# Shaping a minibinder against an HTH cro/C1-type domain-containing protein

The surface this binder covers is a largely hydrophobic patch, built from several helices and a connecting loop, with an acidic C-terminal tail along one edge. It belongs to an HTH cro/C1-type domain-containing protein, and the sequence here may be just one domain of it.

Target sequence: MLLFRLSDARLFASMKYYRDEAFLQKFGEQLRNIRKGKGFSQEDLANECGLPPSQIGRMERGQLNTAISYLPLIAKILKVPVKQLIDFD

Starting design, a 64-residue minibinder: EPPDAGMTIEEVTAGIIEILEEFEREGLAVRDLLDFARSFKSENADADRKIRNLFRLLVILRAQ

The two are predicted to dock like this:
């Protein structure tokens, strides 16, 4: 059993309301760079993912409101490893 | 403050797995992410940065 499980109420209380606009903008920029480098429009990528047409644009502007399961799907469609989506500084 | 501040890589990785397991129990398709997190090895600072980015993203998505 791990000493540092996040079910510890003290750890989860400090993290529950984390929101970082600058971080989300960096994630959005990384998504945009990979998408453009693979030749996808925002609309084409959204269609391939089964997402609403504007959803990729919102993600790229730092408005992340999509289920986490779409990240592996986006990576699969763009033909990149999922770790590339989170490879930014 | 970022949620990974003061956490070791082992703690970050364990937290990622715990959050992803919660999402999986809710029916989300996160197996590729779970496979990545479970096989993660802290081999260099670049790898560590990626895992810390994943944790921050998961904390945000969990709060929604």
């Amino acid at each position: 059993m791990l000493l540092f499980r996040l079910s510890d109420a003290r750890l989860f209380a400090s993290m529950k309301y984390y929101r970082d606009e600058a971080f989300l903008q960096k994630f959005g920029e990384q998504l945009r760079n990979i998408r453009k480098g693979k030749g996808f429009s925002q609309e084409d990528l959204a269609n391939e993912c089964g997402l609403p047409p504007s959803q990729i644009g919102r993600m790229e502007r730092g408005q992340l409101n999509t289920a986490i399961s779409y990240l592996p799907l986006i990576a699969k469609i763009l033909k990149v490893p999922v770790k590339q989506l989170i490879d930014f500084d | 403050e970022p949620p990974d501040a003061g956490m070791t890589i082992e703690e970050v990785t364990a937290g990622i797995i715990e959050i992803l397991e919660e999402f999986e129990r809710e029916g989300l398709a996160v197996r590729d992410l779970l496979d990545f997190a479970r096989s993660f090895k802290s081999e260099n600072a670049d790898a560590d940065r990626k895992i810390r980015n994943l944790f921050r993203l998961l904390v945000i998505l969990r709060a929604q």

The binder's third helix makes most of the contacts, reaching target Phe23, Phe27, Leu64, Ile68 and the stretch from Ile86 to Asp89. Its second helix lies against target Pro72, Val82, Lys83 and Ile86. All structures and binding outcomes here are computed, not measured. Each step starts from the best design so far, and changes always refer to binder residues.

## Step 1: Ile19Leu + Glu22Tyr + Leu28Ile

Binder Ile19 and Glu22, in helix 1, have no lasting contact with the target, while loop residue Leu28 grazes target Ala67, Ile68 and Ser69. The variant is predicted to bind less tightly than the starting design, which stays in place.

Ile28 rests against target Ile68 and Ser69, and binder Phe36 picks up target Val82, but Leu19 and Tyr22 remain uninvolved. The added contacts don't explain the loss, and no single change can be blamed.

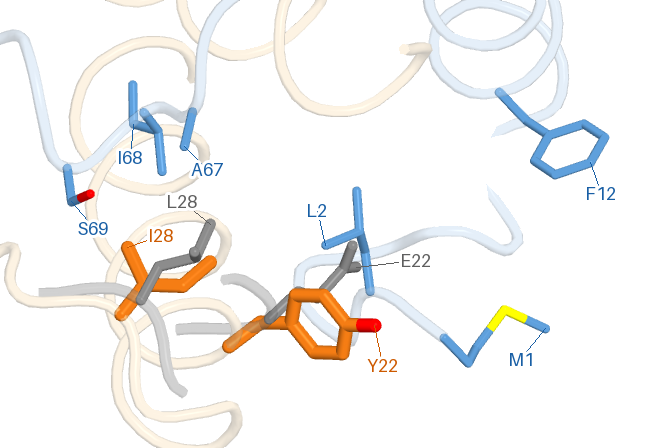
Leu28Ile and Glu22Tyr with target residues including Ala67, Ile68 and Ser69, showing old side chains in gray, new ones in orange and the target's in blue. Each close-up shows one of several predicted models, with close polar atoms joined by dashes; only those that persist from model to model count as bonds in the text.

## Step 2: Glu11Val

Glu11 sits in binder helix 1 without a consistent partner on the target. Following Glu11Val, predicted binding is essentially unaltered, and the change is not kept.

The valine only brushes target Leu3 and Phe4, probably burying too little surface to matter.

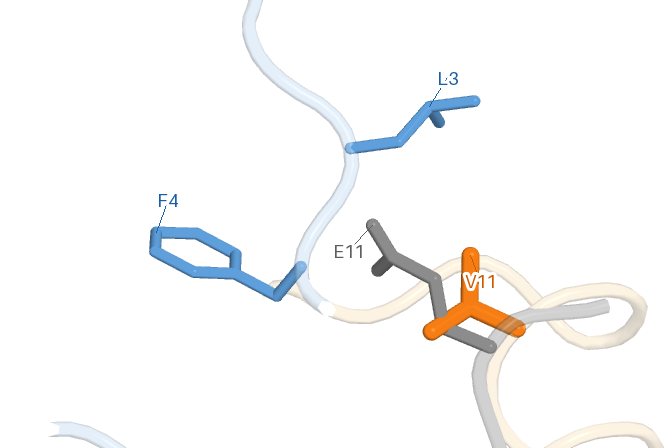
Glu11Val with target Leu3 and Phe4.

## Step 3: Asn53Val + Val59Met + Leu61Phe

All three positions are in binder helix 3. Asn53 lies against target Phe23, Ile86 and Phe88 and hydrogen-bonds to the backbone of the latter two. Val59 meets target Met15 and Tyr18, and Leu61 meets target Leu64 and Ile68. Together, the changes give a predicted affinity that is severely compromised, and they are dropped.

The variant cannot be placed reliably on the target. Valine's side chain cannot make asparagine's hydrogen bonds, a plausible cause, though this step doesn't separate the three changes.

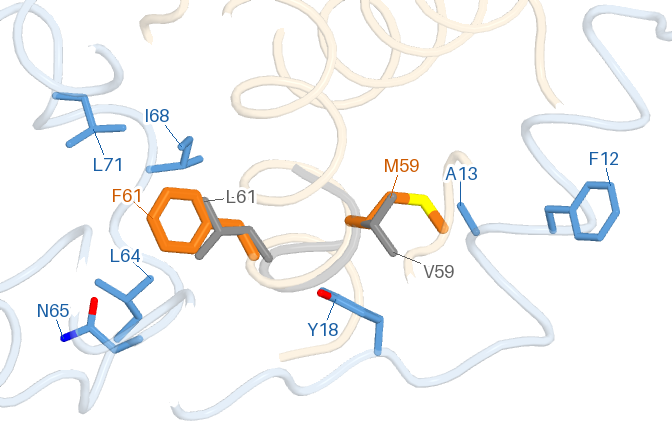
Leu61Phe and Val59Met with target residues including Tyr18, Leu64, Ile68 and Leu71.

## Step 4: Leu28Tyr + Lys50His + Asn53Val

Binder Leu28 skims target Ala67, Ile68 and Ser69. In helix 3, Lys50 leans on target Ile86 and forms a salt bridge with target Asp87, beside the backbone hydrogen bonds made by Asn53. With these changes, the binder likely ranks far below the starting design, so none is retained.

No trustworthy bound arrangement emerges. Asn53Val is shared with step 3, making it the leading suspect, although losing the lysine's charge could contribute.

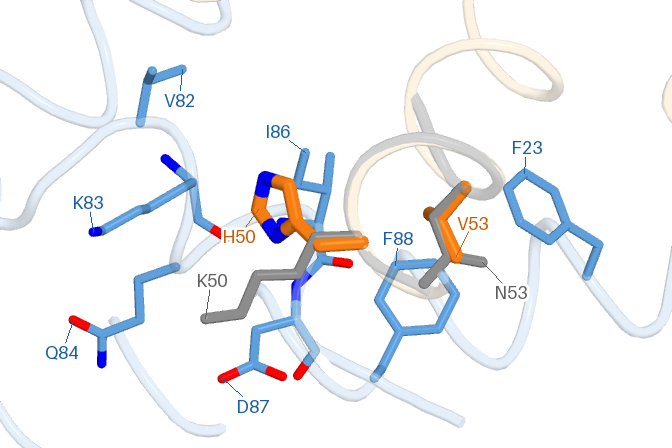
Asn53Val and Lys50His laid onto the earlier design's pose, with target residues including Phe23, Ile86, Asp87 and Phe88.

## Step 5: Leu61Phe

Leu61, near the end of binder helix 3, contacts target Leu64 and Ile68. The computed verdict on Leu61Phe alone is an improved binder, which becomes the best design so far.

Phe61 keeps both partners and adds target Thr66, Ala67 and Leu71. A flat ring seems to fill this junction of loop and helix better than leucine does. It also suggests that Leu61Phe was not the problem in step 3.

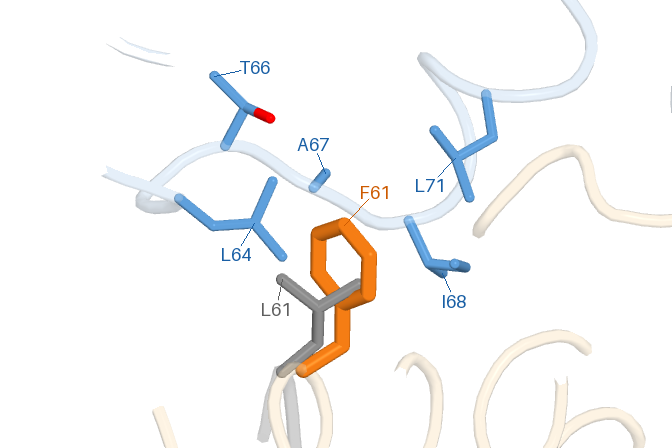
Leu61Phe with target Leu64, Thr66, Ala67, Ile68 and Leu71.

## Step 6: Glu11Ser

In the model of the Phe61 design, binder Glu11 rests on target Phe4. The Glu11Ser variant is predicted to bind about as tightly as the best design so far, and is set aside.

Serine makes no persistent contact. With glutamate, valine and serine performing alike, this position probably contributes little.

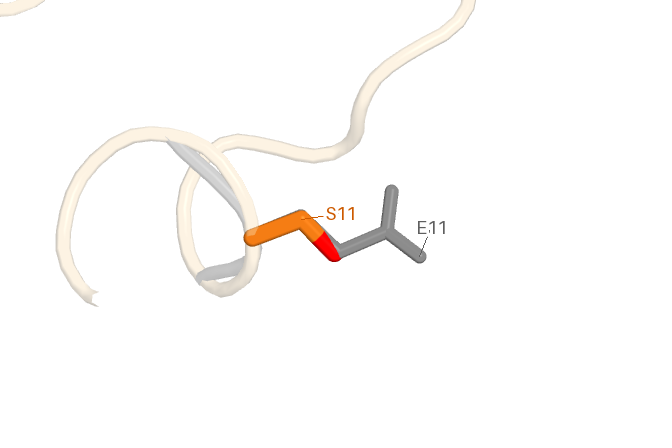
Glu11Ser with the old binder laid onto the new pose and no target residue near enough to draw.

## Step 7: Asp32Pro

Asp32, early in binder helix 2, now has only glancing contact with target Pro72 and Lys76. Following Asp32Pro, modelled binding is enhanced, and the change is carried forward with Phe61.

Pro32 settles against target Pro72. A nonpolar ring likely suits that neighbor better than a carboxylate, which is costly to strip of water. Proline may also steady the beginning of the helix.

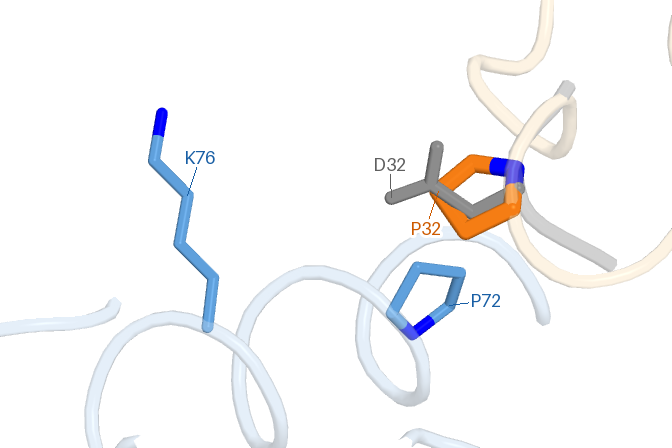
Asp32Pro with target Pro72 and Lys76.

## Step 8: Glu1Pro + Ile16Ala + Leu33Phe

The binder's N-terminal Glu1 grazes target Tyr18, and Ile16 in helix 1 has no regular target contact. Leu33 in helix 2 sits against target Ile68, Pro72 and Val82. Introduced together, the changes give an improved predicted affinity, and all three join the best design so far.

Phe33 lies on target Leu71, Pro72 and Val82, Pro1 brushes target Arg19, and Ala16 stays out of the interface. Binder Pro32 gains target Val82, while binder Phe55 loses target Met15, and binder Val59 and Ile60 lose target Tyr18. The larger ring at 33 is a tempting explanation, but it is not tested alone.

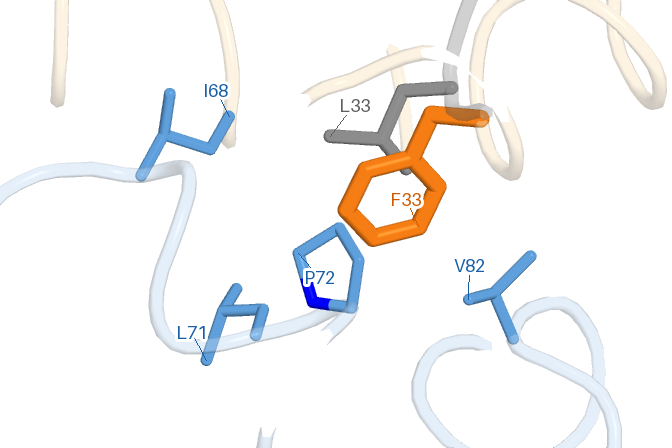
Leu33Phe with target Ile68, Leu71, Pro72 and Val82.

## Step 9: Leu57Phe

Leu57, in binder helix 3, nestles against target Phe23 and Phe27. With Leu57Phe, the binder likely ranks below the best design so far, so leucine stays.

Phe57 keeps those partners and also reaches target Leu71, Ile86 and Phe88, but binder Leu54 loses target Ile86. The ring may be crowding an already filled site and displacing a neighbor. Touching more residues need not mean fitting better.

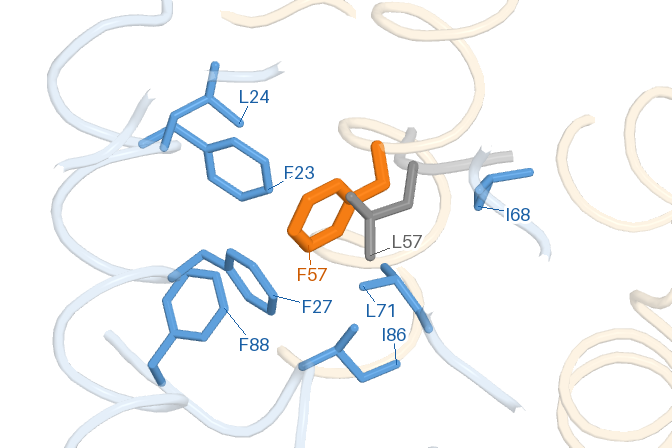
Leu57Phe with target residues including Phe23, Phe27, Leu71, Ile86 and Phe88.

## Step 10: Pro2Asn + Arg49Gln + Asn53Asp

Binder Pro2, in the N-terminal loop, lightly touches target Arg19. Arg49 in helix 3 forms salt bridges with target Asp87 and Asp89 and hydrogen-bonds to the backbone of target Phe88. Asn53 holds the backbone of target Ile86 and Phe88. The predicted verdict is a badly impaired binder, and the set is discarded.

There is no dependable pose to inspect. Removing a positive charge and adding a negative one beside an acidic tail is probably unfavorable, and position 53 is again involved.

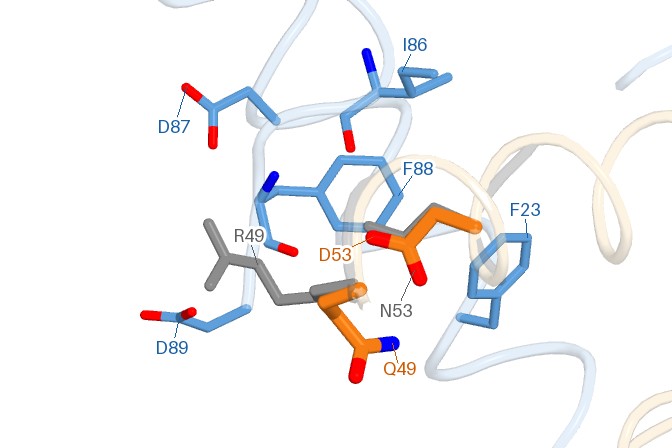
Asn53Asp and Arg49Gln laid onto the earlier design's pose, with target Phe23, Ile86, Asp87, Phe88 and Asp89.

## Step 11: Phe36Tyr

Phe36, in binder helix 2, covers target Lys83 and Ile86. The Phe36Tyr variant is expected to bind about as tightly as the best design so far, which keeps its phenylalanine.

Tyr36 has the same partners, suggesting that the ring does the work and the hydroxyl is simply tolerated.

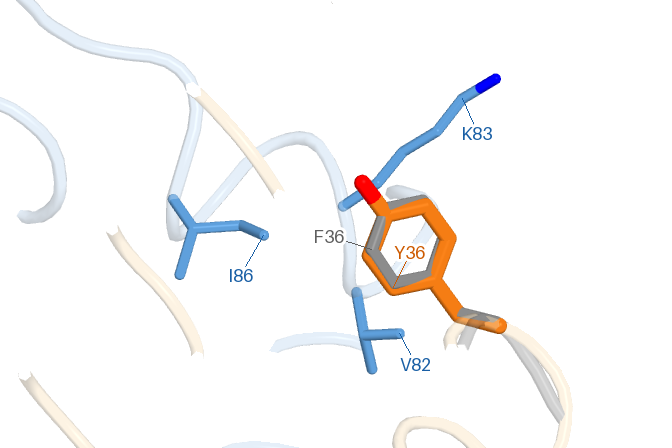
Phe36Tyr with target Val82, Lys83 and Ile86, the old binder laid onto the new pose.

## Step 12: Ala29Leu

Ala29, in the loop before binder helix 2, just reaches target Ser69 and Pro72. Following Ala29Leu, computed binding is about the same, and alanine remains.

Leucine touches the same residues just as lightly, so the extra bulk apparently finds no pocket to fill.

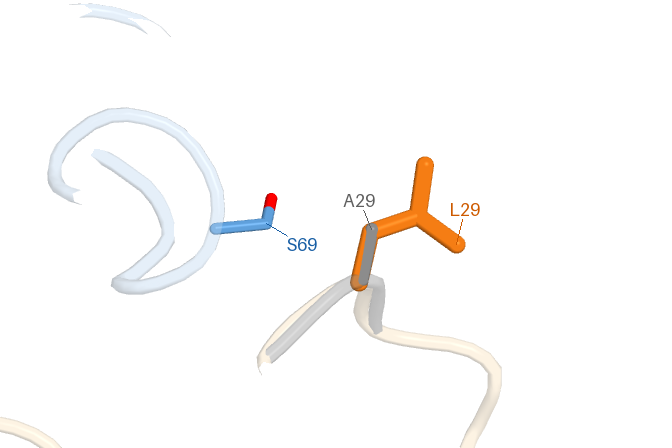
Ala29Leu with target Ser69, the old binder laid onto the new pose.

## Step 13: Asn53Asp

Binder Asn53 sits among target Phe23, Ile86 and Phe88, hydrogen-bonded to the backbone of the last two. Introduced alone, Asn53Asp gives a greatly compromised predicted affinity and is rejected.

Asp53 still touches target Phe23 and Phe88, but loses target Ile86 and the hydrogen bonds. Helix 3 regains contacts with target Met15 and Tyr18 without making up for it. Aspartate has nearly the same shape as asparagine, so the likely cause is chemical: it lacks the amide's hydrogen-bond donor and puts a charge among hydrophobic groups. This change alone could account for step 10.

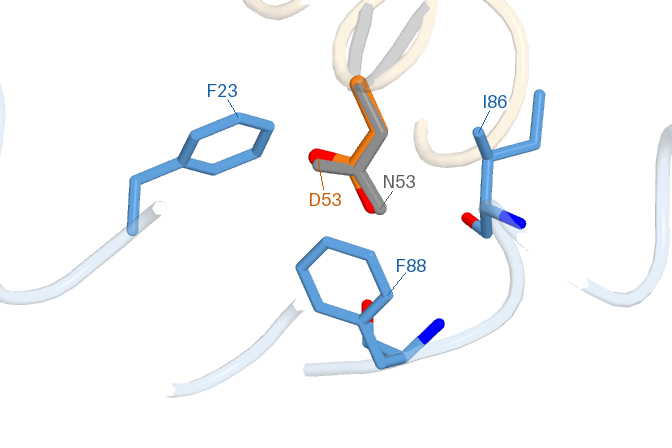
Asn53Asp with target Phe23, Ile86 and Phe88, the old binder laid onto the new pose.

## Step 14: Phe61His

Binder Phe61 currently contacts target Leu64, Ala67, Ile68 and Leu71. With Phe61His, the binder likely ranks alongside the best design so far, and Phe61 is retained.

His61 keeps target Leu64 and Ile68 and hydrogen-bonds to the backbone of target Thr66, while binder Val30 gains target Ser69. These additions may offset the smaller ring's reduced hydrophobic contact.

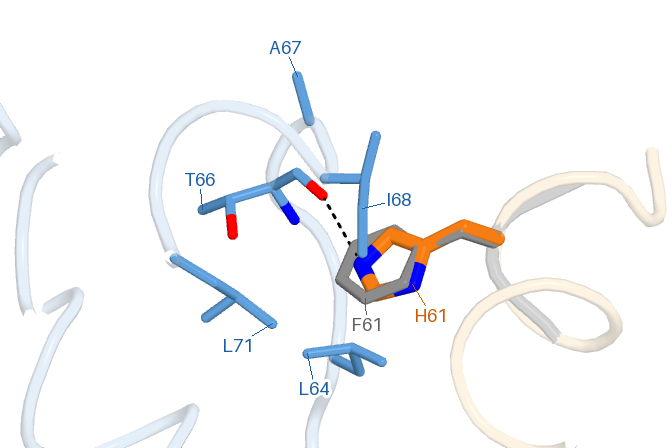
Phe61His with target Leu64, Thr66, Ala67, Ile68 and Leu71, the old binder laid onto the new pose.

## Step 15: Pro32Leu + Lys50Arg + Asn53Gly

Binder Pro32 rests on target Pro72 and Val82, Lys50 touches target Ile86 and pairs with target Asp87, and Asn53 bonds to the adjacent target backbone. The modelled verdict is a much poorer binder, and nothing is carried forward.

The prediction doesn't settle on a credible complex. Glycine removes the amide and tends to destabilize helices, which fits the other results at 53, but the effects of Leu32 and Arg50 remain unknown.

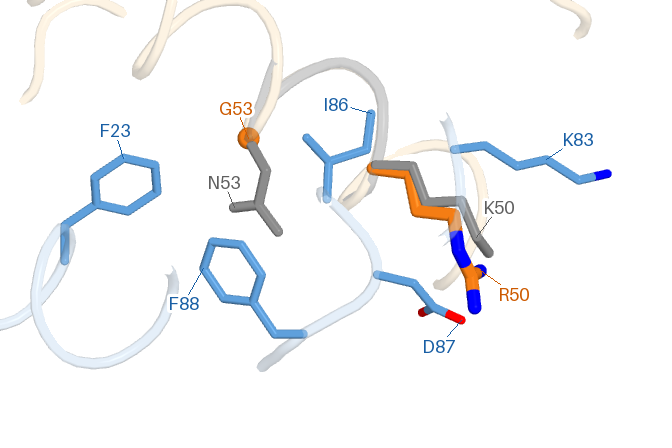
Lys50Arg and Asn53Gly laid onto the earlier design's pose, with target Phe23, Lys83, Ile86, Asp87 and Phe88.

## Step 16: Arg49Gln

Binder Arg49 makes salt bridges to target Asp87 and Asp89, plus a hydrogen bond to the backbone of target Phe88. The Arg49Gln variant is predicted to bind roughly as tightly as the best design so far, so arginine stays.

Gln49 only skims target Phe88 and Asp89. Elsewhere, binder Glu18, Phe55 and Ile60 pick up target Leu6, Met15 and Tyr18, respectively. Those contacts may compensate, or salt bridges at a chain end may be worth little in water. Either way, this points further toward Asn53Asp as the trouble in step 10.

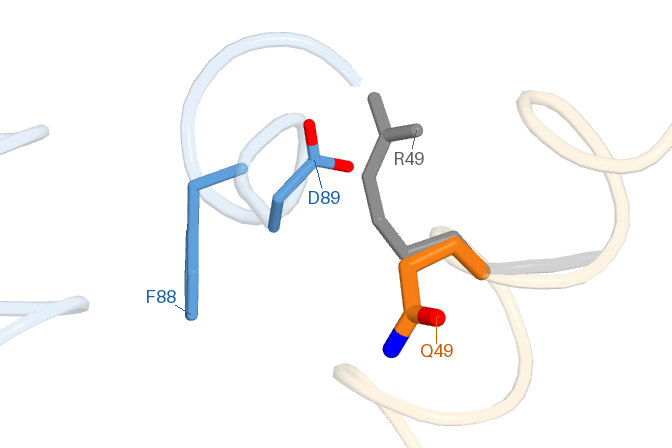
Arg49Gln with target Phe88 and Asp89, the old binder laid onto the new pose.

## The resulting design

The overall best comes from step 8 and carries Glu1Pro + Ile16Ala + Asp32Pro + Leu33Phe + Leu61Phe. It is predicted to bind far better than the start, with a confidently modelled interface.

Final sequence: PPPDAGMTIEEVTAGAIEILEEFEREGLAVRPFLDFARSFKSENADADRKIRNLFRLLVIFRAQ

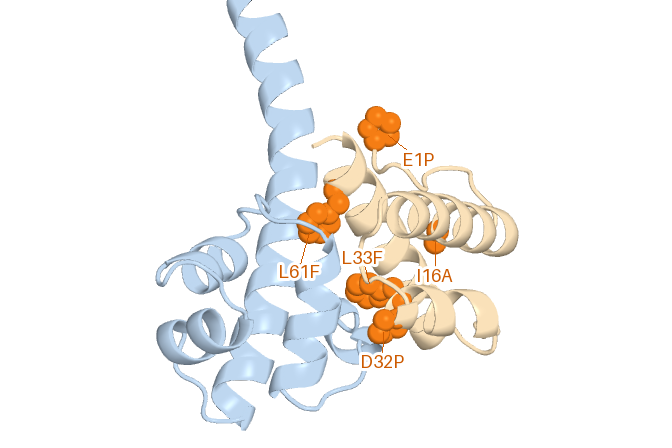
The whole final complex, with the target in pale blue, the binder in pale orange and side chains that differ from the start as orange spheres.

## What this target wants from a binder

Above all, the predictions favor asparagine at binder position 53, where a neutral amide bonds to the backbone of target Ile86 and Phe88. Every variant lacking it fares far worse, although only aspartate is tested alone.

They also favor well-fitted rings around that anchor. Position 61 prefers phenylalanine to leucine against target Leu64 and Ile68, with histidine doing about as well. Position 32 prefers proline to aspartate beside target Pro72, and 36 accepts phenylalanine or tyrosine. Phenylalanine at 33 belongs to a favorable combination, though its own share is unknown. By the acidic tail, binder Lys50 keeps a salt bridge of untested individual value, while Arg49 can give way to glutamine.

The models argue against replacing binder Asn53, even with a similarly shaped acid, and against enlarging binder Leu57 to phenylalanine opposite target Phe23 and Phe27. The swaps at peripheral binder positions 11 and 29 bring no predicted gain.